Side-chain substitutions in an antibody Fv designed against a phage Eaf protein

The starting design was an antibody Fv modelled against the Eaf protein of a Salmonella phage, with both its heavy chain (HC) and its light chain (LC) in contact. Nothing here was measured in an experiment; all structures and binding effects are computed predictions.

Target sequence: MSNIDKLNDHELVDLKRDIERELKRRAEGPKITTYYVVSCITDAQHFTDMDCALRCLKRVTEDLMEWVAESPENRDYVNRCTGIVGAKLQVEEMNLDHFNMCVAEKYFDDICYPPETAQ

Starting design: VH: QVQLVQSGAEVKKPGASVKVSCKASGYFLNYDRINWMRQAPGQGLEWMGWILPKDGETTYADKFQGRVTFTLDTSISTAYMELSRLRSDDTAVYYCARQLPSNSGSPGDSFIWGQGTLVTVSS VL: DVVMTQSPLSLPVTLGQPASISCRSSQSLLNFRGYIYLHWYLQKPGQSPQLLIYLASNRASGVPDRFSGSGSGTDFTLKISRVEAEDVGVYYCMQNDGLTLTFGQGTKLEIK

This is the structural model for those sequences.
Amino acid sequence: MSNIDKLNDHELVDLKRDIERELKRRAEGPKITTYYVVSCITDAQHFTDMDCALRCLKRVTEDLMEWVAESPENRDYVNRCTGIVGAKLQVEEMNLDHFNMCVAEKYFDDICYPPETAQ
Amino acid sequence: QVQLVQSGAEVKKPGASVKVSCKASGYFLNYDRINWMRQAPGQGLEWMGWILPKDGETTYADKFQGRVTFTLDTSISTAYMELSRLRSDDTAVYYCARQLPSNSGSPGDSFIWGQGTLVTVSS
Amino acid sequence: DVVMTQSPLSLPVTLGQPASISCRSSQSLLNFRGYIYLHWYLQKPGQSPQLLIYLASNRASGVPDRFSGSGSGTDFTLKISRVEAEDVGVYYCMQNDGLTLTFGQGTKLEIK
């Protein structure tokens, strides 16, 4: 801060507001947002919408059930893939600045799994 | 765009170790595997393994098991590959590659590649 | 281990003519999600590898439509309908079974 005595009253009010905003930002820390990951052995899909993530989890699980039922060779493949055989849903956090970068890079896939409405 | 910048070229003697760094311009995402590949002069691409940022879990190709170690320093968004007991046939360009996430338009194994690091092993 | 075999390993082609590269896997690349985890890369001289085709038949962003991929099971083909000078480089097929990655040996495409 240099030459605070040279500021007019309006400039002083603006400066006070800016200082208070910065002190609040420091006290609150980085803004955090939540996102959802559905991961399987070959892939991880990222969502901002929990319902989309849950529909993805359902679909991946159904695909696995059908595939295992098709042949003994497919079942043997599943047995070799110990660990993440099907899909799991995980809730994750990131800084809002990082989230905005992920949106710009099109990381999130919120339109792949519309609500199930009718056949 | 997120970029991967690797450390500079190295010259090593047989029996030494080398540690190559790979720095992301942003964050390593928890589920974006960081792969390591190499390419000997005049030869094809060879996969060495990957590391998962979420928990540091690693998978090493059988050929390199016991000689290679992958690590992360998430505070500086940097991955490392260390190869020990170097031989002359370890002379290669070493690449890191970030596996990009799937989305509704492009499910698959797309990568962002680092620029490569030449490691020369000579007596 | 999945073995990936490319043919031919050297491919001299006249400008404007078609080219075809074959890749064969030692086991089926179809996974339980119904995707064929087979990809094609081009490494131009002095550059890092660049994705051309993903999941056997889908062109990556910015890839000209003269490139096409096809195949299923264990046999896969990359075709270039009309070779241009900028297509020079080494072409690789790659598989991902979720545990490991495997590249083919590479096919060096040259203009004769």
């Amino acid at each position: 801060m240099s030459n605070i005595d040279k500021l007019n009253d309006h400039e002083l009010v603006d400066l006070k507001r800016d200082i208070e905003r910065e002190l609040k930002r420091r006290a609150e820390g980085p803004k955090i947002t939540t996102y959802y990951v559905v991961s399987c052995i070959t892939d991880a899909q990222h969502f901002t919408d929990m319902d989309c993530a849950l529909r993805c989890l359902k679909r991946v699980t159904e695909d696995l059930m059908e595939w295992v039922a098709e042949s003994p060779e497919n079942r043997d493949y599943v047995n070799r893939c110990t660990g993440i055989v099907g899909a799991k849903l995980q809730v994750e956090e990131m800084n809002l600045d990082h989230f905005n970068m992920c949106v710009a890079e099109k990381y999130f896939d919120d339109i792949c799994y519309p609500p199930e409405t009718a056949q | 765009q997120v970029q991967l910048v690797q450390s500079g070229a190295e010259v090593k003697k047989p029996g030494a170790s080398v540690k190559v760094s790979c720095k992301a311009s942003g964050y390593f995402l928890n589920y974006d595997r960081i792969n390591w590949m190499r390419q000997a002069p005049g030869q094809g691409l060879e996969w060495m393994g990957w590391i998962l940022p979420k928990d540091g879990e690693t998978t090493y190709a059988d050929k390199f098991q016991g000689r290679v170690t992958f690590t992360l320093d998430t505070s500086i968004s940097t991955a490392y590959m260390e190869l020990s007991r170097l031989r002359s046939d370890d002379t290669a360009v070493y690449y890191c590659a970030r596996q990009l996430p799937s989305n509704s338009g492009s499910p698959g194994d797309s990568f962002i590649w680092g620029q490569g690091t030449l490691v020369t092993v000579s007596s | 281990d999945v073995v990936m075999t490319q043919s031919p390993l050297s491919l001299p082609v006249t400008l404007g003519q078609p080219a075809s590269i074959s890749c064969r896997s030692s086991q089926s690349l179809l996974n339980f999600r119904g995707y064929i985890y087979l990809h094609w890369y081009l490494q131009k001289p002095g550059q890092s590898p660049q994705l051309l085709i993903y999941l056997a038949s889908n062109r990556a962003s910015g890839v000209p439509d003269r490139f096409s991929g096809s195949g299923s099971g264990t046999d896969f083909t990359l075709k270039i309908s009309r070779v241009e000078a900028e297509d020079v480089g080494v072409y690789y097929c790659m598989q991902n079974d979720g545990l490991t990655l495997t590249f083919g040996q590479g096919t060096k495409l040259e203009i004769k």

Binder residues carry the prefix HC or LC, and all others belong to the target. Numbering runs sequentially along each chain and follows no antibody scheme.

The first HC binding loop lay across the target's strands and a nearby helix. HC Y31 rested on target V37, A44 and E92 and hydrogen-bonded to Q90 and E92, while HC K54, from the second loop, formed a salt bridge with target E92. The third HC loop met the target loop around Y107 and D109. On the LC side, LC F32 sat against a largely nonpolar patch formed by target C40, V60, D63, L64 and W67, and LC R33 paired with target D63. Each step was compared with the parent, meaning the best design up to that point.

Step 1 made the substitution LC Y37→K, removing a tyrosine in the first LC loop that had leaned on target T42. The variant was superior by the score and became the parent. The lysine formed a salt bridge with target D43. That aspartate also now lay close to HC D109, so a positive charge probably suited this acidic spot better than a neutral ring did.

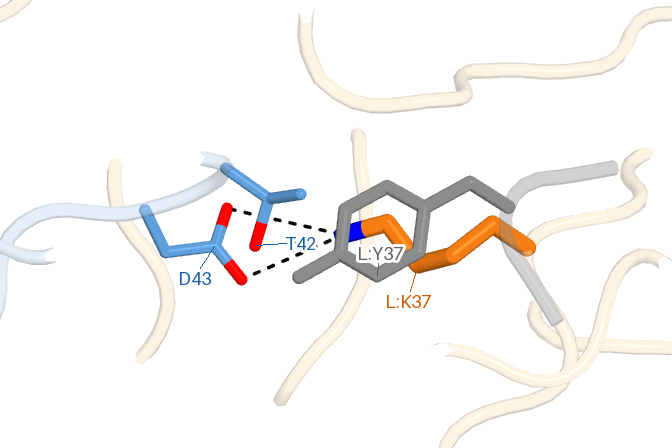
LC Y37→K beside target T42 and D43, with the old side chain in gray, the new one in orange and target residues in blue. Throughout, dashed lines are the polar contacts of just the one model drawn; the description keeps to bonds found in a majority of the models.

Step 2 combined HC R98→F and HC S102→K in the third HC loop. In the parent, the arginine only grazed target Y107, and the serine hydrogen-bonded to target D43. The predicted effect was neutral, so the parent was kept. The phenylalanine did no more than brush target Y107, while the lysine formed a salt bridge with target D109. The binder shifted, and HC N103 and HC S104 lost contacts with that same aspartate, which may have cancelled any benefit of the new charge pair.

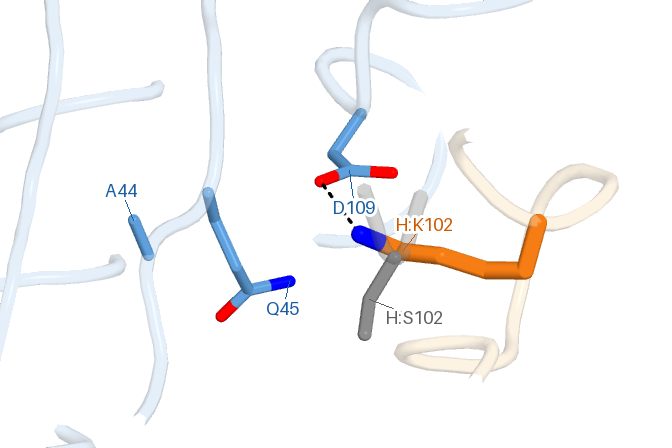
HC S102→K with target A44, Q45 and D109, the old binder overlaid on the new pose.

In step 3, HC S104→R replaced a serine that had touched target I111 and hydrogen-bonded to target D109 through both backbone and side chain. By the score, the variant was level with the parent and was set aside. The arginine lay against target Y113, and HC V2 reached target E105, but HC P101 and HC N103 lost their packing on the target loop. One set of contacts seemed to have been traded for another of similar worth.

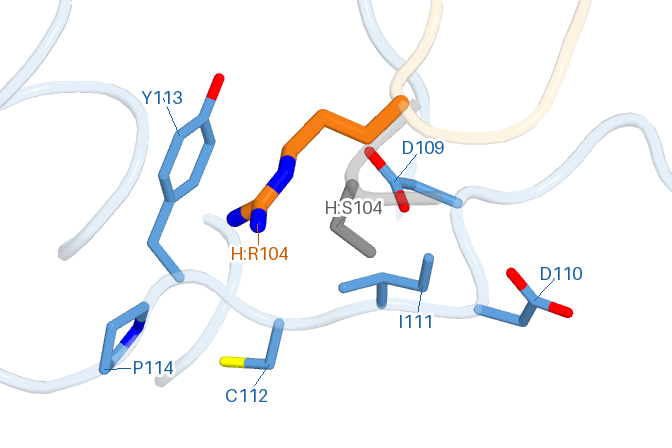
HC S104→R alongside the target stretch from D109 to P114.

Step 4 tried LC N31→I, at an asparagine that had made only glancing contact with target T42 and W67. The predicted effect was negative, and the parent stood. The isoleucine made a backbone hydrogen bond to target W67, but the binder moved. HC Y31 gained target Y35 and H46 while losing its packing on A44 and its hydrogen bond to Q90. The cost may therefore have arisen on the other chain, away from the substitution.

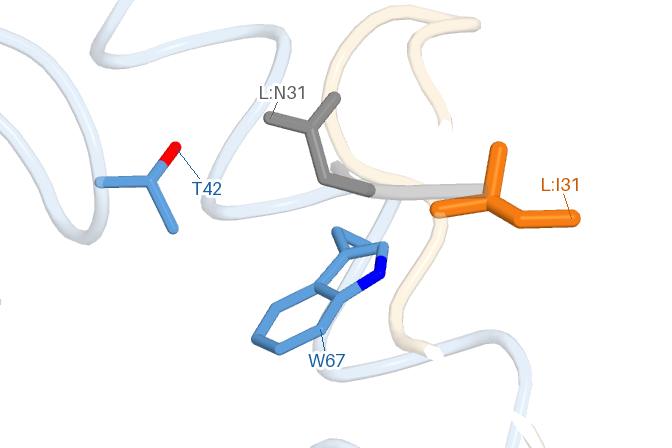
LC N31→I next to target T42 and W67.

Step 5 paired HC Y27→Q with LC D97→L. The tyrosine had rested on target H98, and the aspartate, in the third LC loop, had made a backbone hydrogen bond to target Y77. The score hardly changed, and neither substitution was retained. Both old contacts survived, with the glutamine adding a hydrogen bond to target H98 and the leucine adding packing on target Y77. Losses elsewhere, including the salt bridge from LC R33 to target D63, plausibly offset these gains.

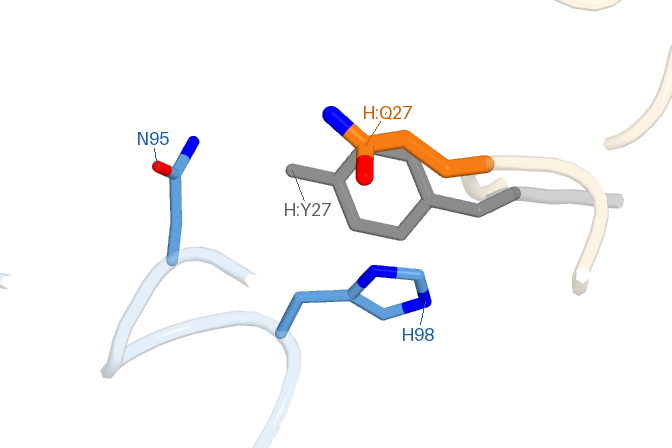
HC Y27→Q near target N95 and H98.

Step 6 introduced HC L29→Y in the first HC loop, where leucine had lain against target C102 and Y107. The predicted effect was positive, and this design became the parent. The tyrosine kept that packing and added a hydrogen bond to target E105. Nearby, HC Y27 gained target M101 and HC Y31 gained target H46, although HC N30 lost its hydrogen bond to target E92. A side chain able both to pack and to hydrogen-bond appeared to suit this partly polar surface.

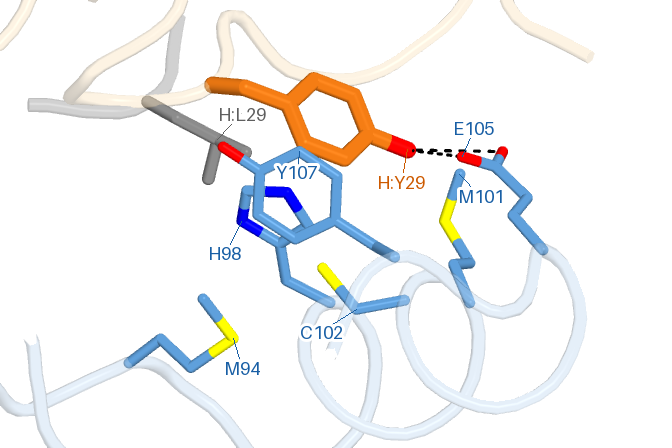
HC L29→Y among target H98, M101, C102, E105 and Y107.

Step 7 made HC S106→R, at a position in the third HC loop with no consistent target contact. The variant was neither superior nor inferior by the score, and the serine stayed. The arginine hydrogen-bonded to the backbone of target E105 and K106. Such bonds may gain little, because they replace bonds to water and restrain a long, flexible side chain.

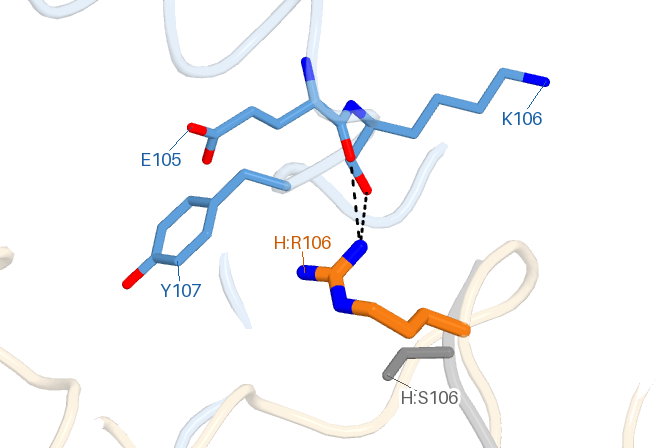
HC S106→R with target E105, K106 and Y107.

Step 8 brought together HC Y31→L and LC K37→F. The tyrosine had packed against target V37, A44, H46 and E92 and hydrogen-bonded to Q90 and E92; the lysine, in this parent's model, only skimmed target D43. The pair was inferior by the score and was dropped. In a shifted pose, the leucine touched target Y35, H46, M94 and Y107, while the phenylalanine found no lasting partner. HC Y29 also lost its bond to target E105. Removing polar groups beside acidic target residues was a likely cause, but the two substitutions could not be judged separately.

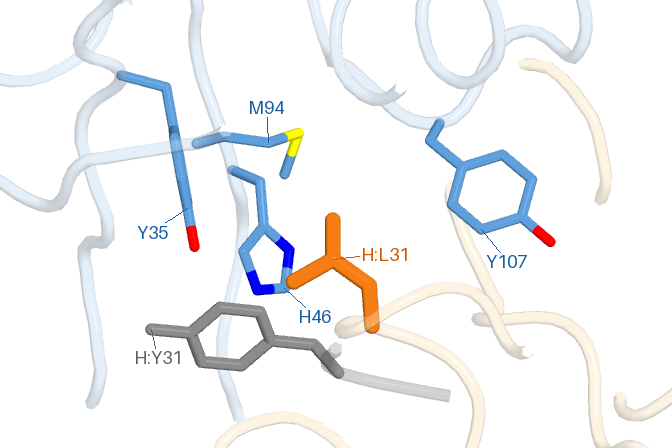
HC Y31→L with target Y35, H46, M94 and Y107, the old binder overlaid on the new pose.

In step 9, LC D97→F replaced the aspartate whose backbone bonded to target Y77. The predicted effect was negligible, leaving the parent in place. The ring settled against target W67 and Y77, but the backbone hydrogen bond was absent. Aromatic packing may simply have made up for the missing bond.

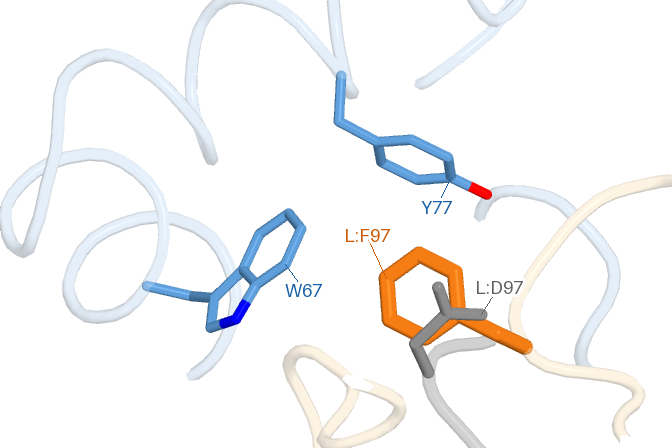
LC D97→F beside target W67 and Y77.

Step 10 combined HC Y29→N with HC S104→R. The tyrosine had touched target C102 and Y107 and bonded to E105, and the serine in this parent hydrogen-bonded to target D110. The variant was slightly superior by the score, so both substitutions were carried forward. The asparagine stayed against target Y107 and hydrogen-bonded to target H98, while the arginine lay on target I111. HC position 29 thus still offered packing plus a polar bond, from a smaller side chain. The arginine alone had been neutral in step 3, but on a different parent, so the small gain could not be assigned to either change.

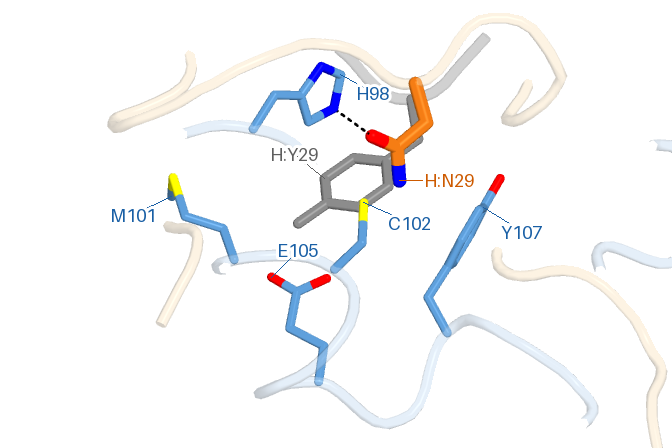
HC Y29→N among target H98, M101, C102, E105 and Y107.

Step 11 tested HC R104→L together with LC F32→L. The arginine had rested on target I111, and the phenylalanine had spread across target C40, I41, V60, D63, L64 and W67. The score was essentially unchanged, and the parent remained. HC L104 touched target C112, and LC L32 kept only target W67. New hydrogen bonds from HC N103 to target D109 and from LC N31 to target Y77 may have compensated, but the contacts did not clearly explain why so much lost packing was tolerated.

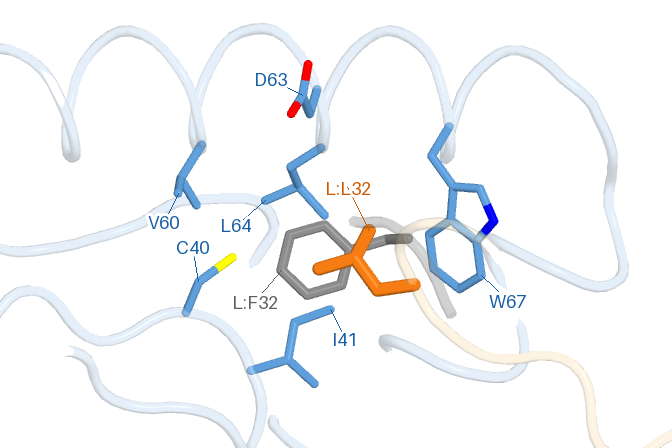
LC F32→L with target C40, I41, V60, D63, L64 and W67.

Step 12 changed two neighbors, HC N29→T and HC N30→F. The first asparagine had bonded to target H98 and touched Y107; the second had only brushed target Y35 and E92. Their joint predicted effect was negative, and neither was kept. The threonine packed against target H98 and Y107 without the hydrogen bond, and the phenylalanine lay on target E92. Either the lost bond or a nonpolar ring beside a carboxylate could have been responsible.

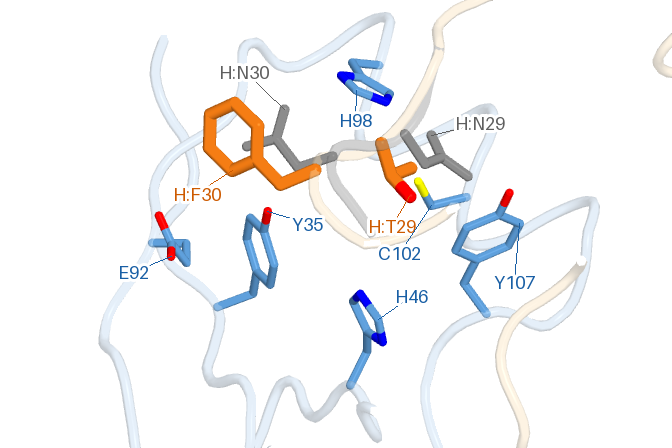
HC N29→T and HC N30→F with target Y35, H46, E92, H98, C102 and Y107.

Step 13 made LC F32→V on its own, replacing the ring that covered the target patch around V60, L64 and W67. By the score this variant was inferior, so the phenylalanine stayed. The valine reached only target D63 and W67, and HC N103 lost its packing on target D109. A short, branched side chain probably filled the patch poorly. Leucine had also shed contacts in step 11 without a penalty, though it is larger and came with a second substitution, so lost contacts alone may not be the whole explanation.

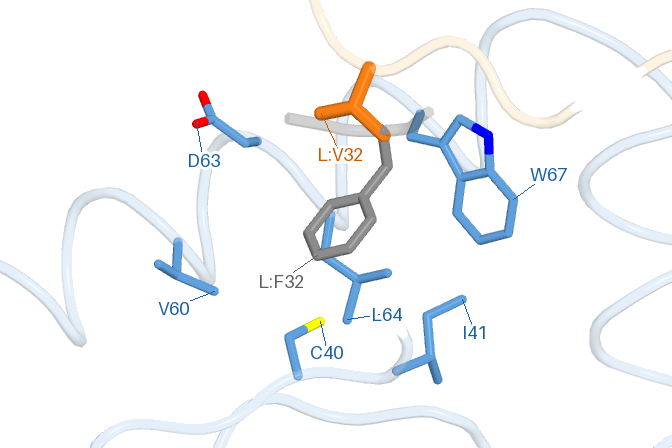
LC F32→V with target C40, I41, V60, D63, L64 and W67.

Step 14 joined HC F28→L with LC D97→F. The HC phenylalanine had made marginal contact with target H98, and the LC aspartate had its backbone bond to target Y77. The predicted effect was positive, and the variant became the parent. The leucine remained at the fringe of target H98. LC F97 packed against target W67 and Y77 and, unlike in step 9, kept the backbone bond, while HC R33 and LC L99 gained contacts with target T42. Having both the packing and the bond may have helped. However, LC D97→F alone had been neutral earlier, so HC L28 or the changed parent could also have mattered.

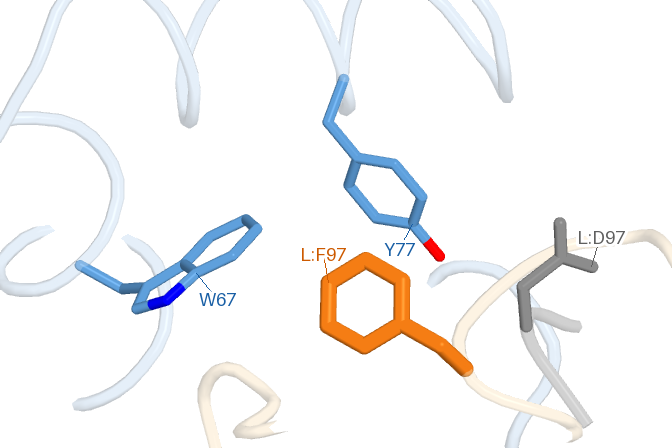
LC D97→F with target W67 and Y77.

Step 15 applied HC S106→R to this parent, where the serine again lacked a stable partner. It tied with the parent by the score and was not adopted. The arginine bonded to the backbone of target K106, while HC D32 lost its packing on target Y107 and came near the like-charged target E105. As in step 7, reaching the target backbone seemed to bring no net benefit.

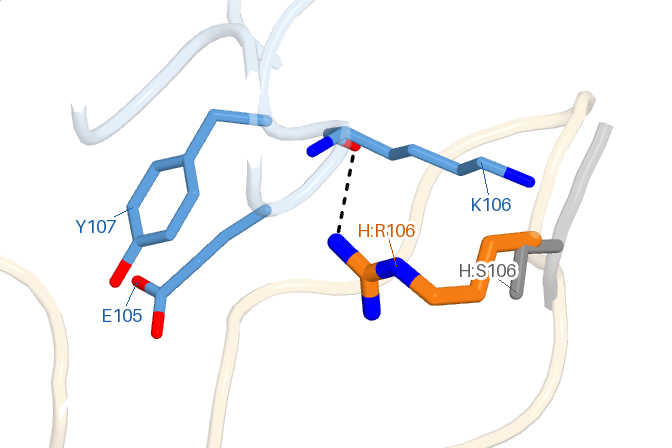
HC S106→R near target E105, K106 and Y107.

The best design of the series was the one from step 14, far superior to the start by the score, with an interface predicted at moderate confidence. It differed from the start by HC F28→L, HC L29→N, HC S104→R, LC Y37→K and LC D97→F.

Final design: VH: QVQLVQSGAEVKKPGASVKVSCKASGYLNNYDRINWMRQAPGQGLEWMGWILPKDGETTYADKFQGRVTFTLDTSISTAYMELSRLRSDDTAVYYCARQLPSNRGSPGDSFIWGQGTLVTVSS VL: DVVMTQSPLSLPVTLGQPASISCRSSQSLLNFRGYIKLHWYLQKPGQSPQLLIYLASNRASGVPDRFSGSGSGTDFTLKISRVEAEDVGVYYCMQNFGLTLTFGQGTKLEIK

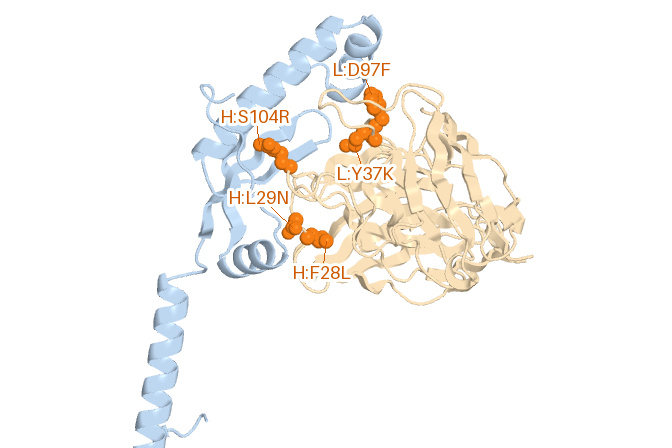
The whole final complex, with the target in pale blue, the binder in pale orange and the side chains that differ from the start as orange spheres.

Against this target, the predictions favored aromatic rings on the broad packing surfaces and positive charges beside particular acidic residues. LC F32 covered the patch around target V60, L64 and W67, and HC Y31 combined packing on the strands with hydrogen bonds to target Q90 and E92. LC F97 fitted against target W67 and Y77, though a gain appeared only alongside HC L28. LC K37, LC R33 and HC K54 paired with target D43, D63 and E92 respectively, and of these only LC K37 was tested in isolation. At HC position 29, the favored side chains were tyrosine and asparagine, which touched target Y107 while hydrogen-bonding to the adjacent helix.

The predictions disfavored valine at LC position 32 and isoleucine at LC position 31. They also disfavored paired substitutions that made HC position 31 and LC position 37, or HC positions 29 and 30, less polar. Adding positive charge to the third HC loop did little, even when it made new bonds. Overall, the predictions favored new contacts that left the existing packing and charge pairs largely in place.